An arginine at the end of a helix stands out on this face of ribosome-binding factor A from Gammaproteobacteria: both ends of the starting design, a 75-residue, two-helix minibinder, gather around it. All structures and binding effects here are computed predictions, not laboratory measurements.

Target: MREFKRTDRVADQLQQELAVLIQREIKDPRLGMVTVSSVKVSRDLGYADIYITLLGENDAARIDENLKVLRHARGFLRSQIANRIKLRHVPELRFHYDESVVRGQRLSSLIDEAVADDRRRHEDDDEDEVR

Starting design: SPGDSPAIRAKKAWWRELAVAVQAEIDDLQGKLRVFRRRYRREGSEQLAEDIAALLPMIRLNRRAYRQIMAFINS

Structure prediction before any mutation:
């Protein structure tokens, strides 16, 4: 009973912290609008299975691309978690796409526009307004 | 927040617009749910029960997205 309550609290903390850390700390422009839909932590806290959703552009290629970015950043994200959550051992992170994703068509269009705007602003910043 | 880079500040600005859009979607889905539940109480049709069952996970997904958008904005 105590063990189940502890893993639930760790899973909730990871979900909250990862949702923010992914967006604040990962600088890869290929990263989309990732939402952490659930976290499942192993009983011994050795592993955490992180299920994500991708708002907007969520075809198979985009999903694979975002999973690769997150998986590449696992060590970095674990380090950030260690600085934010008091855990004796930070679980190893395993990223998965949430296959139960609902098809939100109207919202998808708005998200696609926002992502396109963000890319244009990054390109403008890189080019610098030299003129 | 005092630690925000210019890029993070810009991202928060457009994520505030996203939060408005997500809230509007939640409101629309909740409106549909209220209508379908009222009709289900009158008619009891299996189609309405299926329509209600399809709406609930959509609402949960959008609410979760909203909370995480706001958590980022307030970080």
């Amino acid at each position: 009973m105590r063990e189940f309550k502890r893993t639930d609290r760790v899973a909730d903390q990871l979900q909250q912290e990862l949702a923010v850390l992914i967006q604040r700390e990962i600088k890869d422009p290929r990263l989309g609008m990732v939402t952490v839909s659930s976290v499942k932590v192993s009983r011994d806290l050795g592993y955490a299975d992180i299920y994500i959703t991708l708002l907007g552009e969520n075809d198979a290629a985009r999903i694979d691309e975002n999973l690769k970015v997150l998986r590449h950043a696992r060590g970095f994200l674990r380090s950030q978690i260690a600085n934010r959550i008091k855990l004796r051992h930070v679980p190893e992170l395993r990223f998965h796409y949430d296959e139960s994703v609902v098809r939100g068509q109207r919202l998808s269009s708005l998200i696609d526009e926002a992502v396109a705007d963000d890319r244009r602003r990054h390109e403008d910043d890189d080019e610098d307004e030299v003129r | 927040s005092p630690g925000d880079s210019p890029a993070i500040r810009a991202k928060k600005a457009w994520w505030r617009e996203l939060a408005v859009a997500v809230q509007a979607e939640i409101d629309d889905l909740q409106g549909k749910l209220r209508v379908f539940r009222r009709r289900y109480r009158r008619e009891g049709s299996e189609q309405l029960a299926e329509d209600i069952a399809a709406l609930l996970p959509m609402i949960r997904l959008n609410r979760r997205a909203y909370r995480q958008i706001m958590a980022f904005i307030n970080s």

That arginine is target R24. Each trial mutates the working design, the best binder so far.

## Trial 1: K11L+L18I+R64V+Q68G

The short version for K11L+L18I+R64V+Q68G: far worse predicted binding. Beforehand, binder K11 hydrogen-bonds to target Q23, L18 rests on target M33 and I111, R64 meets target S37, and Q68 bonds to the target V36 backbone. The variant cannot be placed reliably. Leucine and glycine cannot supply those side-chain hydrogen bonds, a plausible cost, but no mutation is isolated.

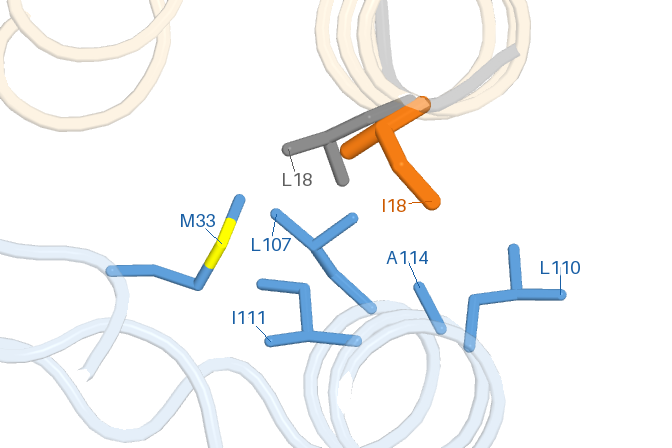
L18I overlaid on the earlier pose, old side chain gray and new orange, with target M33, L107, L110, I111 and A114 blue. These views use one predicted model apiece and draw its polar contacts as dashes; a bond that most other predictions lack is treated as absent in the text.

## Trial 2: K11H

The K11H variant, set against the working design, is predicted to be a much weaker binder. Its placement is uncertain. Lysine reaches from the first helix to both the side chain and backbone of target Q23; histidine may be too short.

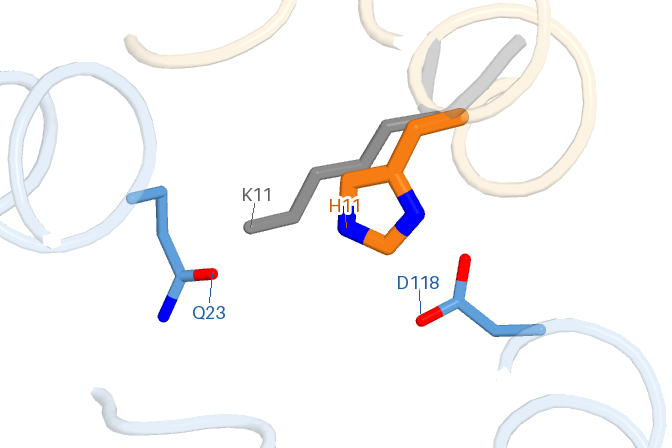
K11H overlaid on the earlier pose, with target Q23 and D118.

## Trial 3: D4T

What D4T produces in the model is much weaker binding. Aspartate in the binder's opening loop forms a salt bridge with target R24. Neutral threonine cannot, which may explain why no dependable pose emerges.

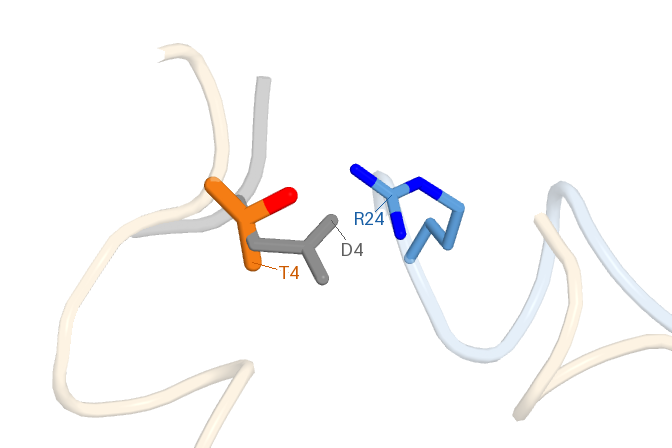
D4T overlaid on the earlier pose, with target R24.

## Trial 4: L18Y

The predicted effect of L18Y on binding is about neutral. This first-helix position keeps target M33 and trades target I111 for L55 and G56. Binder K32 and L55 pick up I111, perhaps compensating. The mutation is not kept.

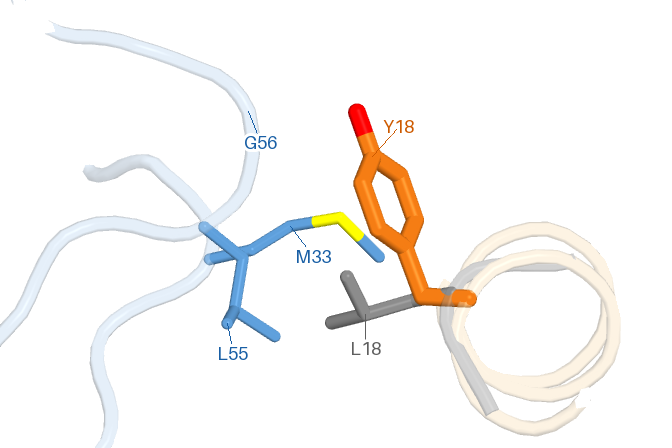
L18Y with target M33, L55 and G56, the old binder overlaid on the new pose.

## Trial 5: D4E+I8E+E25I+R64I

The model says D4E+I8E+E25I+R64I weakens the interface. The first two mutations lengthen the acid paired with target R24 and replace a hydrophobic contact there with charge. The others put isoleucine where the binder grazed target R106 and met S37. Without a trustworthy pose, the cause stays open.

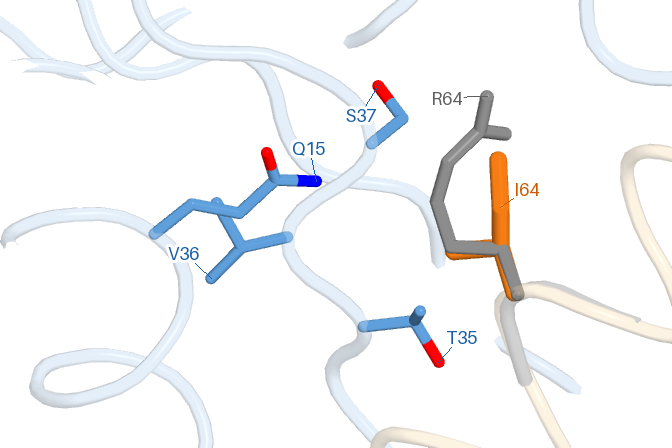
R64I overlaid on the earlier pose, with target Q15, T35, V36 and S37.

## Trial 6: D4G

The expected effect of D4G is that binding gets much weaker. Like threonine, glycine removes the charge facing target R24 and leaves the pose unresolved. Such different replacements faring alike suggests that the salt bridge matters.

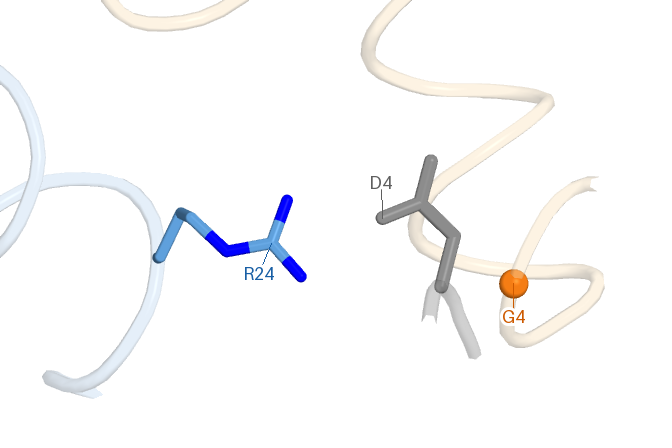
D4G overlaid on the earlier pose, with target R24.

## Trial 7: D4E+I8V+Q68H+F72Y

The short version for D4E+I8V+Q68H+F72Y: far worse computed binding. Binder D4, I8 and F72 surround target R24, while Q68 lies against target A19 and V36. Mostly conservative changes leave no reliable pose, hinting that shape matters here, though their effects cannot be separated.

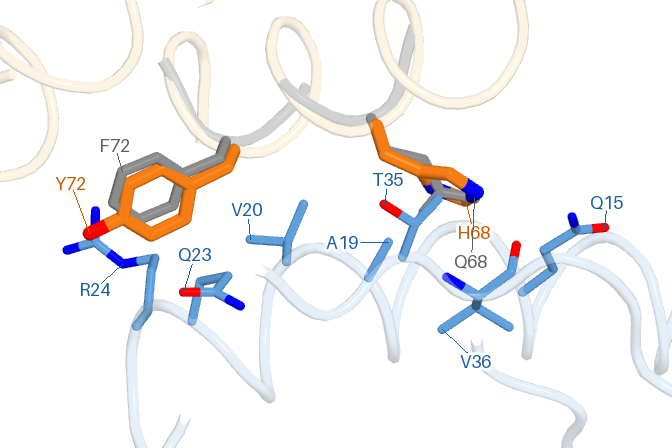
Q68H+F72Y overlaid on the earlier pose, with target A19, Q23, R24 and V36.

## Trial 8: D51F

The D51F variant is a stronger predicted binder than the working design. Aspartate on the second helix has no steady partner, whereas phenylalanine settles against target I111 and A114, probably burying nonpolar surface. The pose shifts, bringing binder K32, L55 and L61 onto target V115, I111 and T53, respectively. D51F is carried forward.

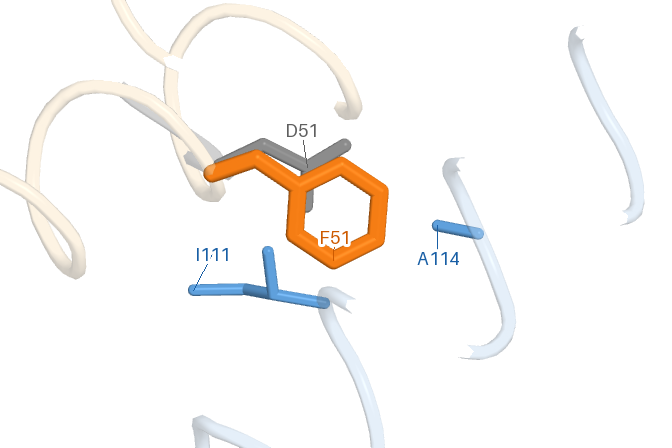
D51F with target I111 and A114, the old binder overlaid on the new pose.

## Trial 9: R64I

What R64I produces is much tighter modelled binding. This second-helix position gives up a hydrogen bond to the target S37 backbone but now lies against both T35 and S37. A compact, branched side chain may fit that strand better. R64I is kept; its showing in trial 5 may reflect its companions or the absence of binder F51.

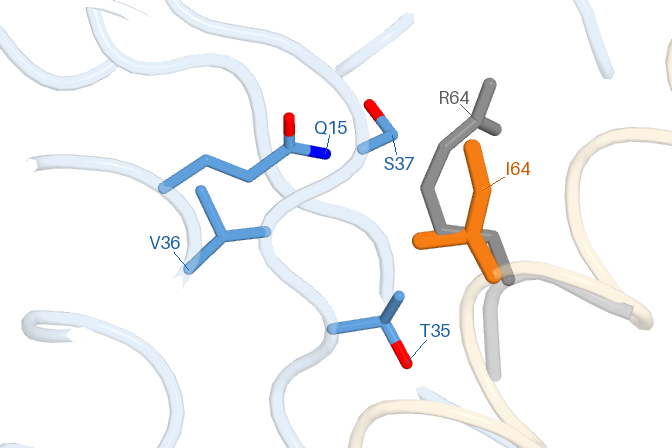
R64I with target Q15, T35, V36 and S37.

## Trial 10: K32R+F36Q+F51Y+I64M

The predicted effect of K32R+F36Q+F51Y+I64M is strongly negative. Binder F36 covers target I111, A114 and V115, but glutamine only brushes V115. As the pose shifts, binder Y51 leaves target L110 and A114 and hydrogen-bonds to D112. Binder R32 retains the D112 salt bridge and M64 the strand contacts, so lost hydrophobic coverage is a reasonable suspect.

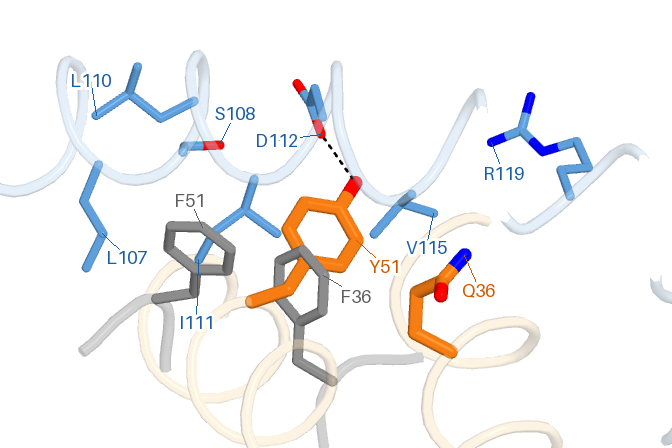
F51Y+F36Q with target L110, I111, D112 and V115.

## Trial 11: W15H

The model says W15H leaves binding about as strong. The smaller first-helix ring loses target Q23 but stays against M33, suggesting that tryptophan's full bulk is unnecessary. The working design is unchanged.

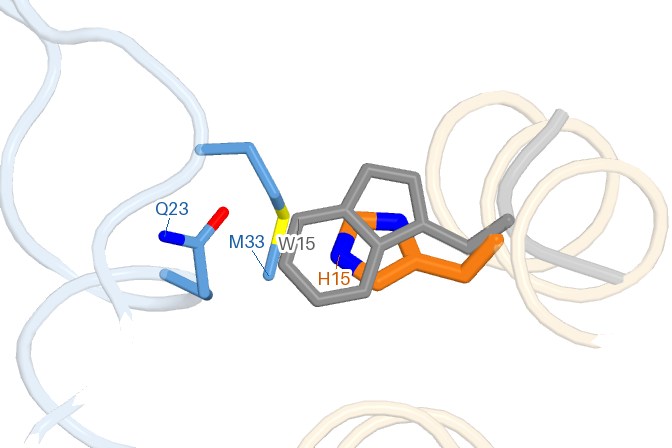
W15H with target Q23 and M33.

## Trial 12: W15H+L18G+F36I+M58Q

The expected effect of W15H+L18G+F36I+M58Q is that binding gets stronger. Binder H15 now hydrogen-bonds to target Q23, and Q58 to the target G104 backbone. Binder K11 exchanges its bond to the Q23 side chain for one to the target I26 backbone.

Meanwhile, binder G18 only skims target M33 and L55, and I36 retains just target V115. The polar gains may outweigh the reduced packing, but W15H alone is neutral and the others are untested singly. All four are carried forward.

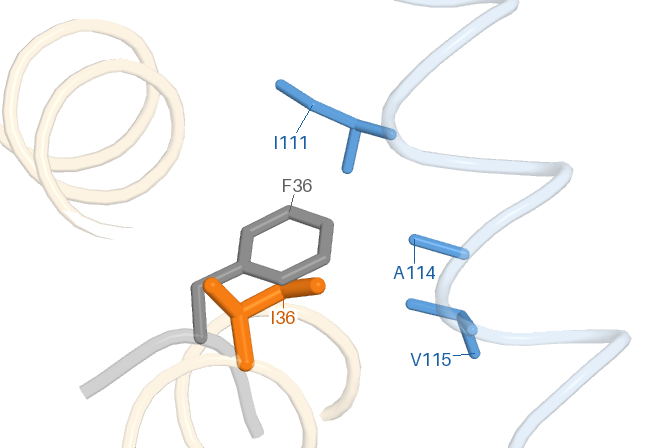
F36I with target I111, A114 and V115.

## Trial 13: K12R+I64T+A65Q+S75Q

The short version for K12R+I64T+A65Q+S75Q: worse predicted binding. Binder position 12 still holds positive charge near target R24, position 64 grazes the strand both before and after, and 65 stays on target T35. The clearest change, and a possible cause, is that the binder's last residue trades its R24 hydrogen bond for contact with target V20.

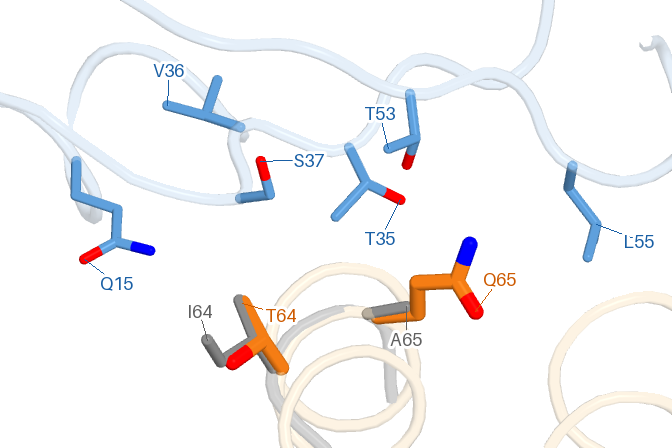
I64T+A65Q with target Q15, T35, V36 and S37.

## Trial 14: K32Y+E50W+A65L+F72V

The K32Y+E50W+A65L+F72V variant, set against the working design, is computed to bind far more weakly. Binder Y32 replaces a salt bridge to target D112 with a hydrogen bond, and V72 no longer reaches target R24. Binder W50 adds target L110 to L107, while L65 moves from target T35 to T53. The new packing apparently cannot offset the losses.

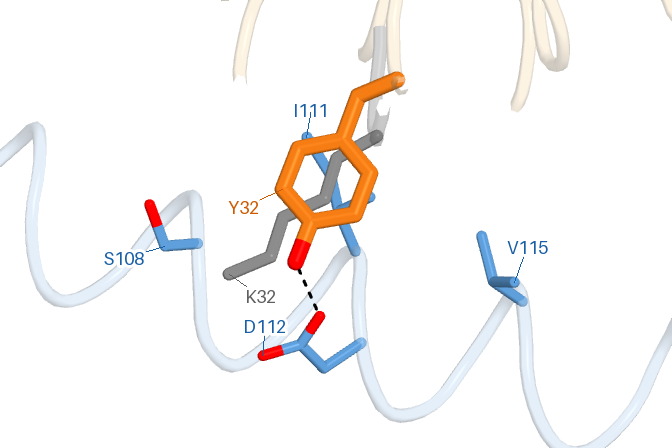
K32Y with target S108, I111, D112 and V115.

## Trial 15: K12D+H15Q+F51Y+F72H

What K12D+H15Q+F51Y+F72H produces is much weaker predicted binding. Binder D12 removes a like charge near target R24, and H72 adds a backbone hydrogen bond there, yet binder D4 and I8 both lose that arginine. Binder Q15 also loses target M33, and Y51 loses target L107. These losses may outweigh the relieved repulsion.

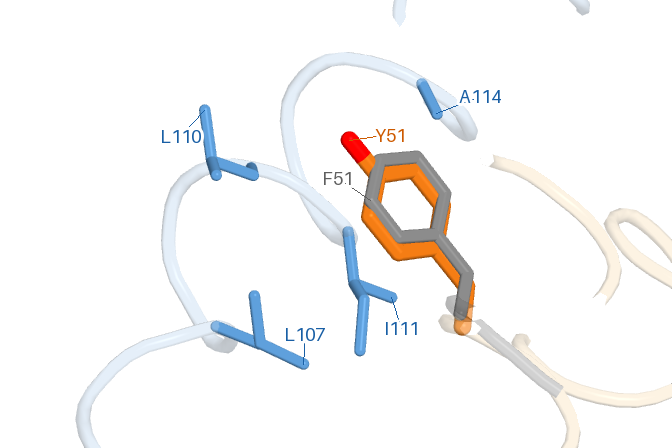
F51Y with target L107, L110, I111 and A114.

## Trial 16: K11L+H15M+R42E+S75K

The model says K11L+H15M+R42E+S75K weakens the interface. Binder L11 loses the hydrogen bonds to the target Q23 and I26 backbones, M15 the bond to Q23, and K75 the bond to target R24. Charge reversal at binder position 42 breaks its salt bridge with target D118. New bridges to target D117 and R121 seem insufficient compensation.

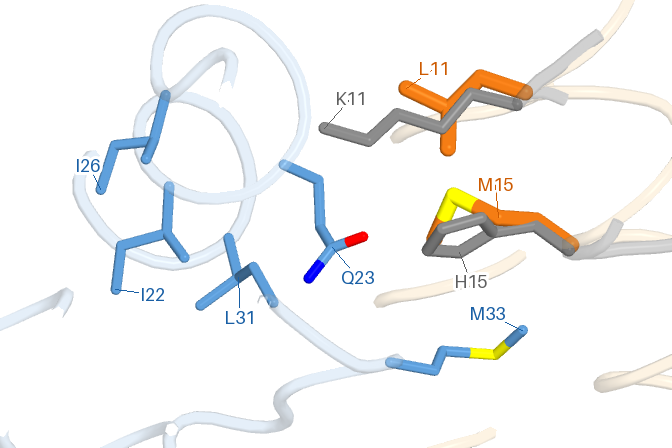
K11L+H15M with target Q23, I26 and M33.

## Trial 17: D27W

The expected effect of D27W is that binding stays about the same. Neither side chain at this first-helix position touches the target consistently, which probably explains the indifference. The mutation is not kept.

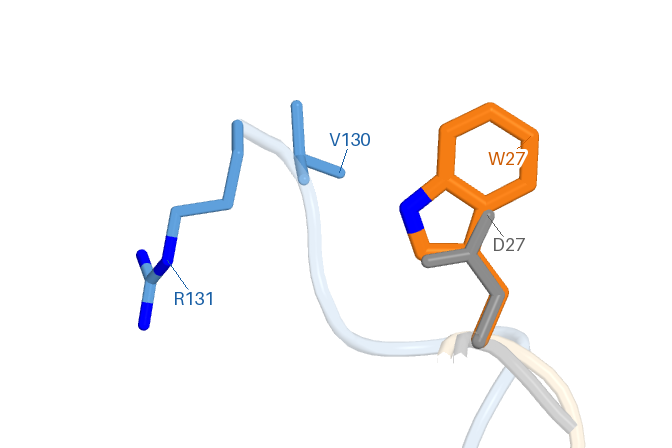
D27W with target V130 and R131.

## The final design

The best design comes from trial 12 and carries W15H+L18G+F36I+D51F+M58Q+R64I. It is predicted to bind far better than the start, with a confidently modelled interface.

Final design: SPGDSPAIRAKKAWHREGAVAVQAEIDDLQGKLRVIRRRYRREGSEQLAEFIAALLPQIRLNRIAYRQIMAFINS

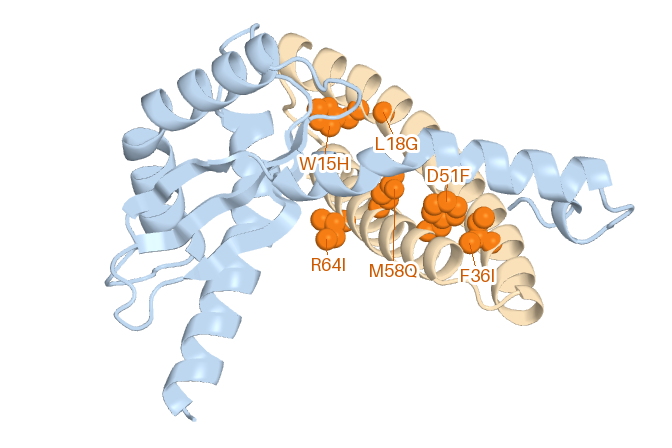
The final complex, target pale blue and binder pale orange, with side chains that differ from the start as orange spheres.

## What this target wants

The predictions favor hydrophobic side chains at two second-helix positions, each supported by a single mutation: phenylalanine at 51, against target L107, L110, I111 and A114, and isoleucine at 64, beside the target's T35–S37 strand.

Around target Q23 and R24, they favor aspartate at binder position 4 and a long hydrogen-bond donor, lysine, at 11. Combined mutations give less direct support for binder I8, F72 and S75 around R24, for hydrogen bonds from binder H15, Q58 and Q68, and for positive charges at 32 and 42 facing target D112 and D118. Binder positions 18 and 27 tolerate some change.

The predictions argue against removing the charge at binder position 4 or replacing K11. More tentatively, they disfavor tyrosine at 51 and any of the tested substitutes for F72, which appear only in much weaker combinations.